Interviewer: The target is an HPt domain-containing protein from Lachnospiraceae, or possibly one domain of it.

Its sequence: MSMVDELKELGANVDEAMQRFMNNAALYEKMLKKLPNMMKGKQVMEAIETGNIDGAIEIAHTLKGVLGNLSITPLYEAYTDIVALLRQNDMEKAKSILENSFPVEEKVAACIEKYQ

The starting minibinder: QEESESEEKEELREEIVEVLIQYFGAEAEEEFAALLAKLANVGLEKAKEIFDIVKRISKESDDKKKESLKEFLKEFQ

Predicted structure:
Amino acid sequence: MSMVDELKELGANVDEAMQRFMNNAALYEKMLKKLPNMMKGKQVMEAIETGNIDGAIEIAHTLKGVLGNLSITPLYEAYTDIVALLRQNDMEKAKSILENSFPVEEKVAACIEKYQ
Amino acid sequence: QEESESEEKEELREEIVEVLIQYFGAEAEEEFAALLAKLANVGLEKAKEIFDIVKRISKESDDKKKESLKEFLKEFQ
Repeated sequence: MSMVDELKELGANVDEAMQRFMNNAALYEKMLKKLPNMMKGKQVMEAIETGNIDGAIEIAHTLKGVLGNLSITPLYEAYTDIVALLRQNDMEKAKSILENSFPVEEKVAACIEKYQ
Repeated sequence: QEESESEEKEELREEIVEVLIQYFGAEAEEEFAALLAKLANVGLEKAKEIFDIVKRISKESDDKKKESLKEFLKEFQ
């Protein structure tokens, strides 16, 4: 079983990724291997909790983009909601979604780290 | 020499893709794919030009990035 096959079981939309990456699976995998270093969900939480809402939005918006471009659909959807809620000043709902995303974020990172 | 230029182009392609991933929204999927297709068909010097332009566009507001990238890609036709 490949790294991409395991990520697909975690919800990655590999068909979408292949369209974006022009069927260059090696390039997609190389970019996926950078993802654990970009996953900053706890930094988003810290920014919210310290009142740095603009910083939280900046980090979350970047993560939304990265996760969407790498087709990690469950996390992309979570961060899409988080960004929208932070922009609406709904910090408690944003924190709840963020907390609920941590297990998936950890599983995705652990999967990729296994293939390093 | 040819091997060195091919390796340098591959590294540059990876840098361009990192910028696309980090700074462009997923809604620019068609532009992302089109840019990769263009990079496969150009030499090293053109790839350097593409990188400079993509970096410049990546600094624009989020609302403008996709449209600017789309407009740039039209110039390759």

How does it sit?

Designer: Binder helix 1 lays V17 and I21 against a hydrophobic patch around target M31, while binder E14 and E18 form salt bridges with target K30 and K34. Binder L20, I21 and F24 make backbone hydrogen bonds to target N69. Helix 2 covers target R20, F21 and M22. All structures and binding effects here are computed, not measured.

Interviewer: Binder A37, in helix 2, only grazes target M22. Does A37L do anything to binding?

Designer: Yes, it is predicted to weaken it greatly. Leucine finds no lasting target contact, so the contacts leave the loss unexplained.

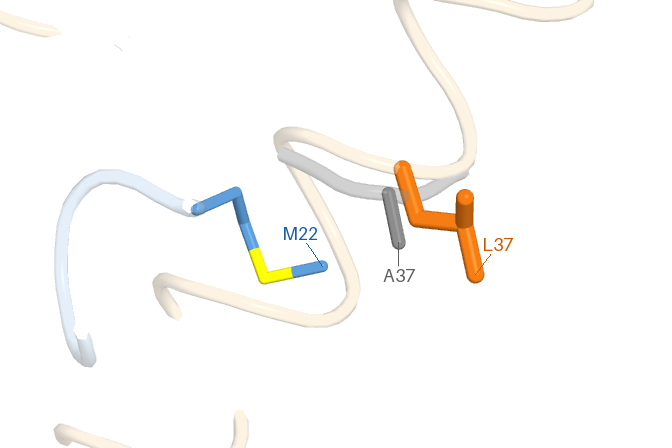
A37L near target M22, with the old side chain gray, the new one orange and target residues blue. Here and below, any dashes link polar atoms that lie close in one sampled model; the text counts only contacts that most of the models share.

Interviewer: Binder S4 has no stable contact, while I21 packs against target M31, V66, N69 and L70. What's the likely effect of S4A with I21L?

Designer: Likely a large loss in binding. Leucine loses target V66 and the backbone bond to N69. Its different branching may fit poorly, though S4A could contribute.

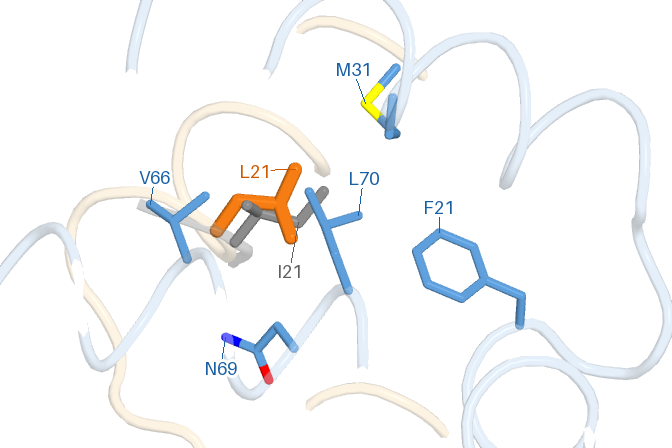
I21L among target F21, M31, V66, N69 and L70.

Interviewer: Binder V17 touches target F21 and M31, and binder F32 touches target R20, F21 and N69. Does V17A with F32L hurt or help?

Designer: It hurts badly in the prediction. Alanine touches target L27 and M31, and leucine keeps only R20. Both smaller side chains lose target F21, probably leaving it poorly covered.

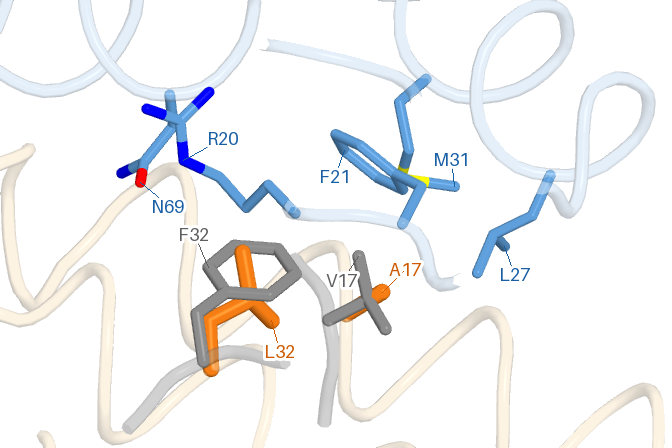
V17A and F32L beside target R20, F21, L27, M31 and N69.

Interviewer: Binder E14 lies against target K30 and M31, pairing with the lysine's charge. Summarise the consequence of E14V.

Designer: Sharply reduced binding is predicted. Valine touches both residues but cannot form the salt bridge, suggesting that the negative charge matters.

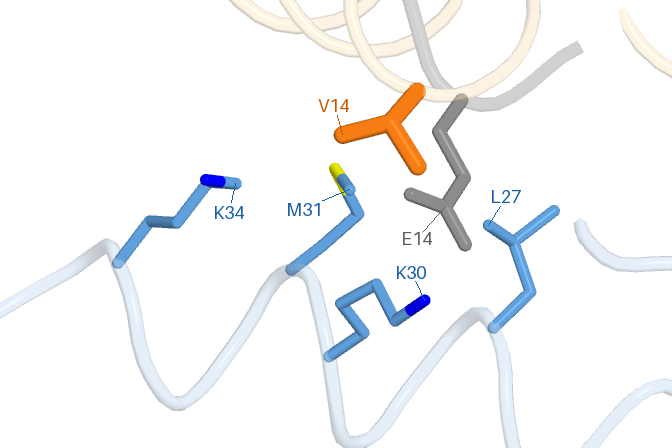
E14V near target L27, K30, M31 and K34.

Interviewer: Binder A33 rests on target R20 and M22. Does A33G change anything?

Designer: Yes, it weakens predicted binding. Glycine hardly reaches either residue. Removing the methyl group probably costs snug packing and may loosen helix 2.

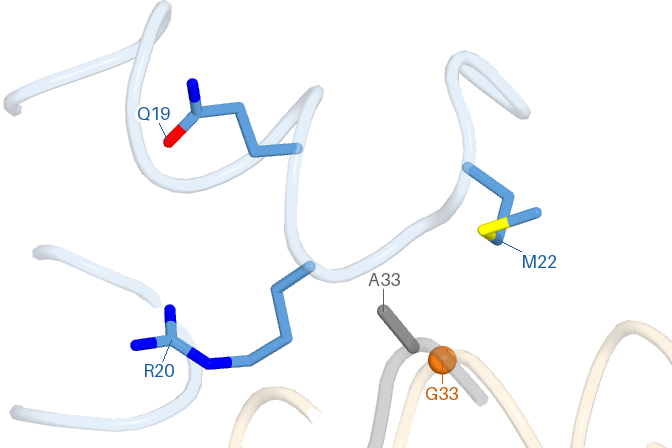
A33G beside target Q19, R20 and M22.

Interviewer: What's the likely effect of I21V, where the binder's isoleucine meets target M31, V66, N69 and L70?

Designer: Likely a large loss. Valine keeps the other contacts but drops target M31. Being one carbon shorter, it apparently cannot span the patch.

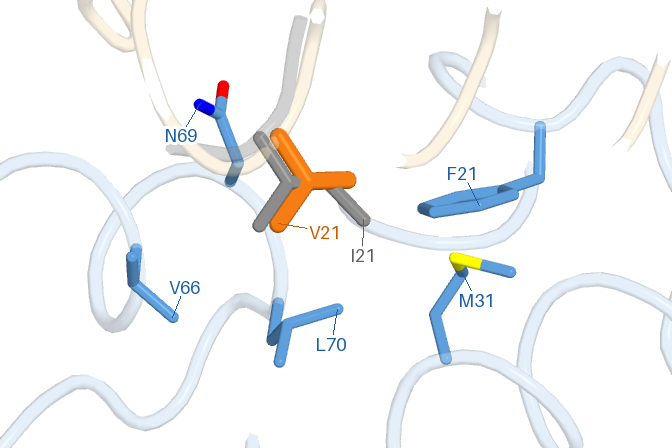
I21V among target F21, M31, V66, N69 and L70.

Interviewer: Binder F24, in the loop, bonds to target N69 through its backbone. Does F24N hurt or help?

Designer: It is expected to hurt considerably. That bond disappears, and asparagine only brushes target H61, K64 and G65. A hydrophobic side chain may be needed to hold the loop in position.

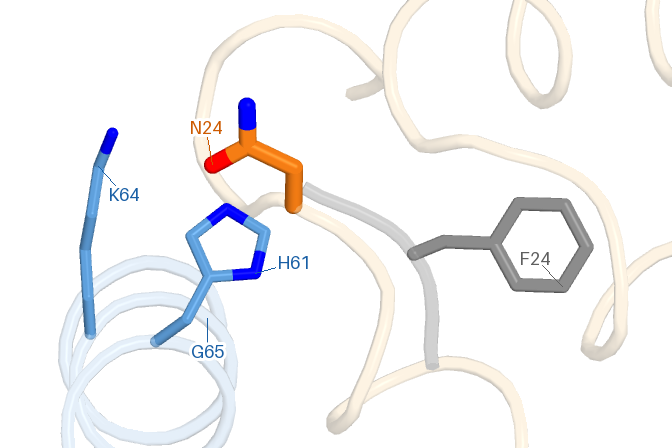
F24N near target H61, K64 and G65.

Interviewer: Binder I21 fills the patch by target M31, and E29 forms a salt bridge with target R20. Sum up I21H with E29H.

Designer: Greatly reduced predicted binding, with no reliable placement on the target. A polar ring in the hydrophobic patch is a plausible cause, but the edits cannot be separated.

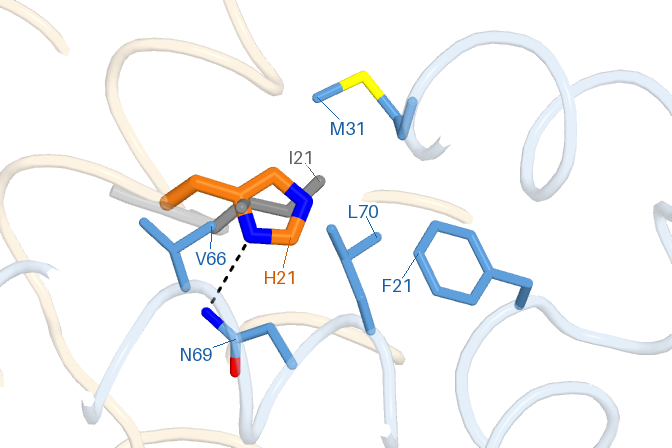
I21H with target F21, M31, V66, N69 and L70.

Interviewer: Back at binder F24, with its backbone bond to target N69, does F24L do anything?

Designer: Not really, it's predicted to be neutral. Leucine keeps the bond, which suggests that hydrophobic bulk matters here more than an aromatic ring.

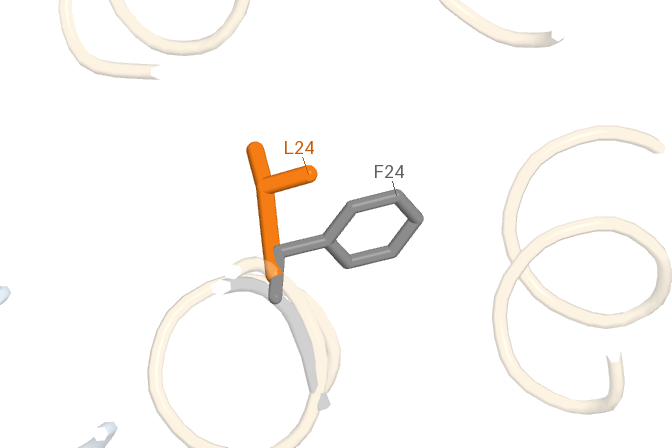
F24L, with no target residue close enough to be drawn.

Interviewer: Binder E14 touches target M31 and pairs with K30. What's the likely effect of E14D?

Designer: Likely a gain in binding, and this candidate becomes the parent sequence. Aspartate keeps both contacts and the salt bridge. Binder E10 now pairs with target K30 too, although binder R13 brings a like charge close. The shorter acid may let the lysine sit between two partners.

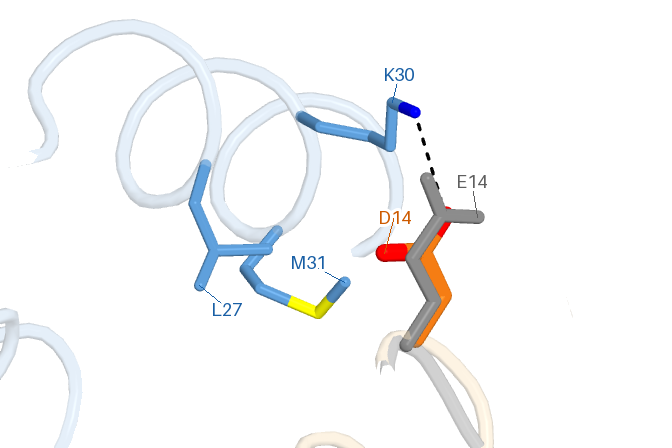
E14D beside target L27, K30 and M31.

Interviewer: Binder A26, in the loop, touches target G68 and bonds to R20 through its backbone. Binder F72 has no stable target contact. Does A26P with F72A hurt or help?

Designer: It hurts predicted binding severely. Proline touches target G68 and Y76 but loses the R20 bond. It may distort the loop, or removing the phenylalanine may destabilise the binder's fold.

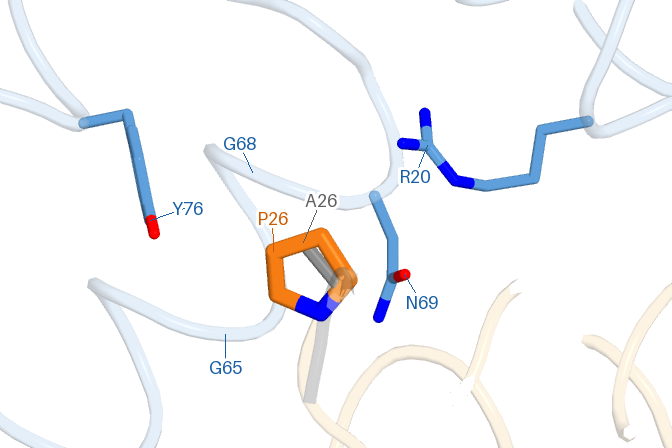
A26P near target R20, G65, G68, N69 and Y76.

Interviewer: Binder D14 pairs with target K30, and F32 now rests on target R20 and F21. What's the consequence of D14R with F32H?

Designer: Much weaker predicted binding, and no dependable pose. Arginine would face a like charge, and histidine is more polar than phenylalanine, so either could be responsible.

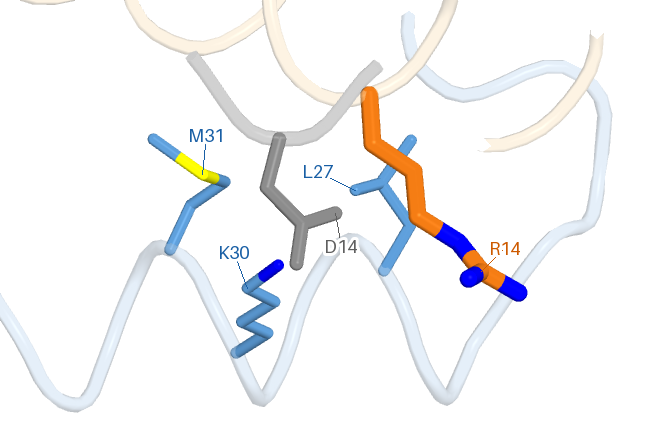
D14R with target L27, K30 and M31.

Interviewer: Binder K9 makes no lasting contact, and I21 still meets target M31, V66, N69 and L70. Does K9A with I21L affect binding?

Designer: Yes, it weakens it greatly in the model. Leucine gains a backbone bond to target V66 but stops packing against it, and binder L20 loses its bond to target N69. Both I21L candidates fare badly, pointing to leucine's shape, though neither isolates it.

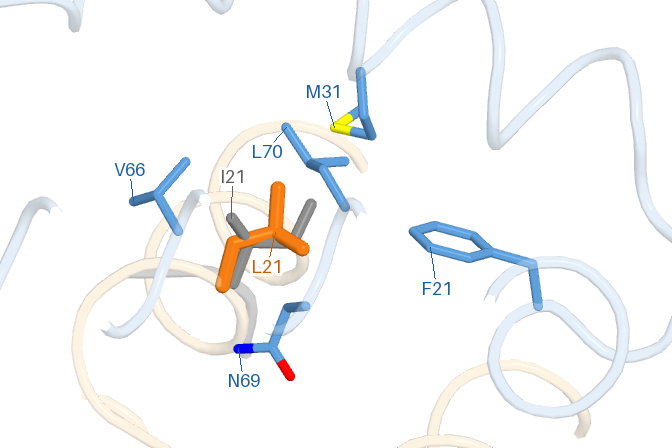
I21L among target F21, M31, V66, N69 and L70.

Interviewer: Binder A26 contacts target R20 and G68, while L36 lies on target F21, M22 and L27. What's the likely effect of A26P with L36V?

Designer: Likely a large loss, with no trustworthy pose to explain it. Proline's rigid backbone is a suspect, since both candidates carrying it do poorly.

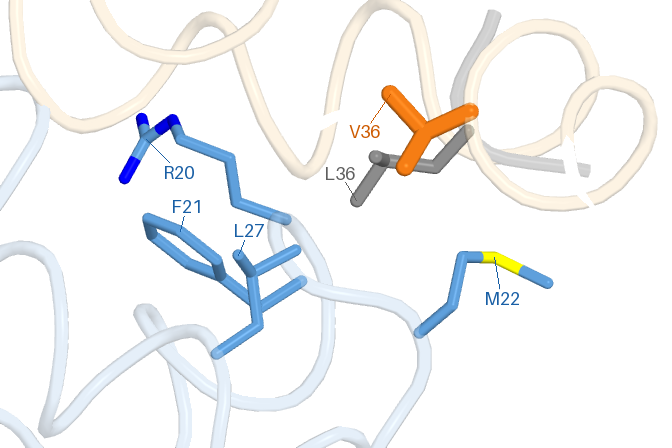
L36V, laid onto the parent sequence's pose, near target R20, F21, M22 and L27.

Interviewer: Binder E29 now just packs against target R20, and L36 touches target F21, M22 and L27. Does E29G with L36V hurt or help?

Designer: It helps predicted binding, so both edits join E14D in the parent sequence. Glycine scarcely touches target R20, and valine keeps only M22. However, binder F32 regains target N69, and binder A37 settles on target M22. Smaller side chains may let helix 2 seat better, though neither edit can be credited alone.

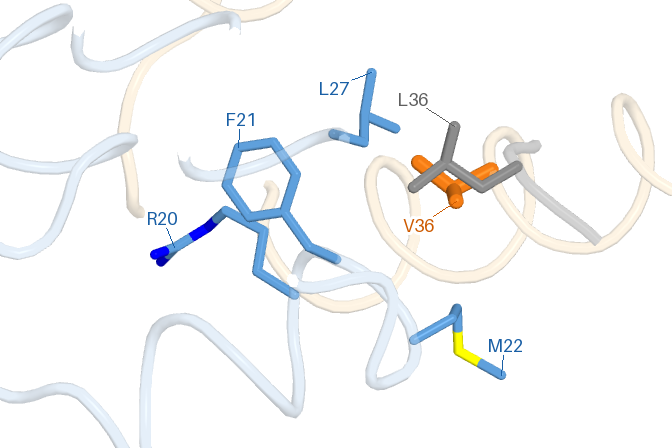
L36V beside target R20, F21, M22 and L27.

Interviewer: Binder I21 sits on target M31, V66, N69 and L70, and A37 on target M22. Summarise I21M with A37K.

Designer: Reduced binding is expected. Lysine keeps target M22, but methionine, like leucine, swaps packing on target V66 for a backbone bond, and binder L20 loses its bond to target N69. Isoleucine's shape may be missed, though lysine could share the blame.

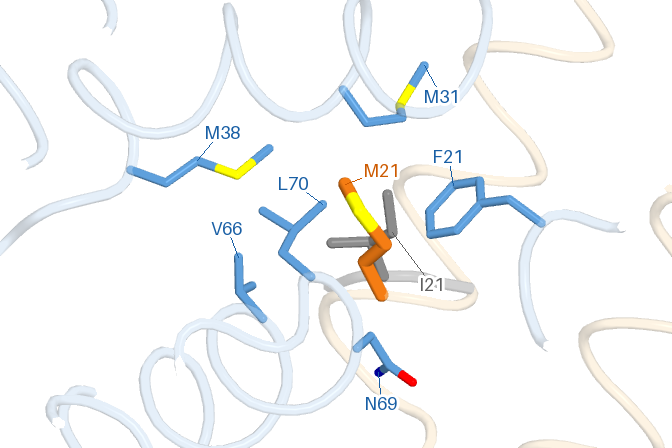
I21M among target F21, M31, M38, V66, N69 and L70.

Interviewer: Binder Q22 touches target M38, and N41 has no stable contact. Does Q22E with N41K do anything?

Designer: Not really, it's neutral in the prediction, and the parent sequence stays. The similarly shaped glutamate keeps target M38 and lysine stays off the interface, which probably explains the tolerance.

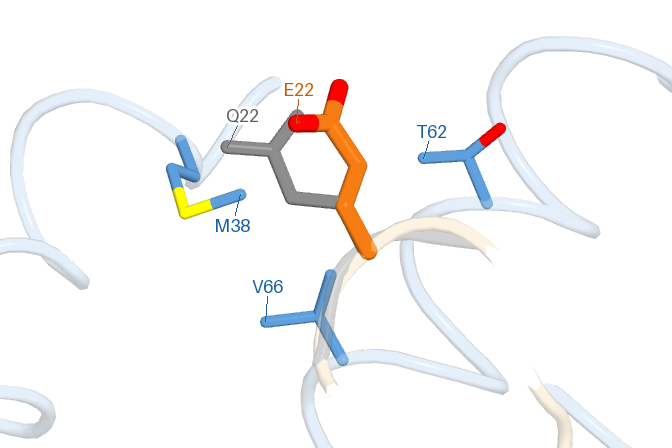
Q22E near target M38, T62 and V66.

Interviewer: Which design comes out best?

Designer: The one carrying E14D, E29G and L36V, which has a confidently modelled interface and better predicted binding than the start.

Its sequence: QEESESEEKEELRDEIVEVLIQYFGAEAGEEFAALVAKLANVGLEKAKEIFDIVKRISKESDDKKKESLKEFLKEFQ

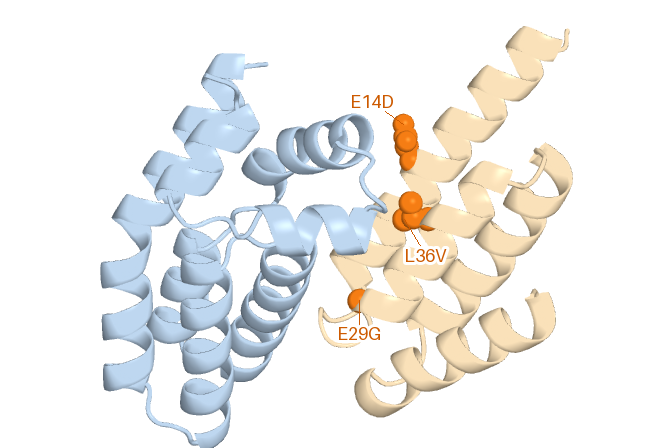
The final complex, with the target pale blue, the binder pale orange and side chains that differ from the start as orange spheres.

Interviewer: So what does this target want from a binder?

Designer: The predictions favor isoleucine at binder position 21, spanning target M31, V66, N69 and L70, and an acid at 14, preferably aspartate, facing target K30. Binder position 24 suits phenylalanine or leucine, which preserve the backbone bond to target N69. Binder V17 and F32 appear worth keeping, though they change only in paired edits, and the salt bridge from binder E18 to target K34 remains untested.

Against target R20 and M22, the predictions favor a compact helix 2, with alanine at 33 and 37 and glycine at 29 together with valine at 36. They argue against replacing binder I21, removing the acid at 14, or placing asparagine at 24, glycine at 33, leucine at 37 and, less certainly, proline at 26.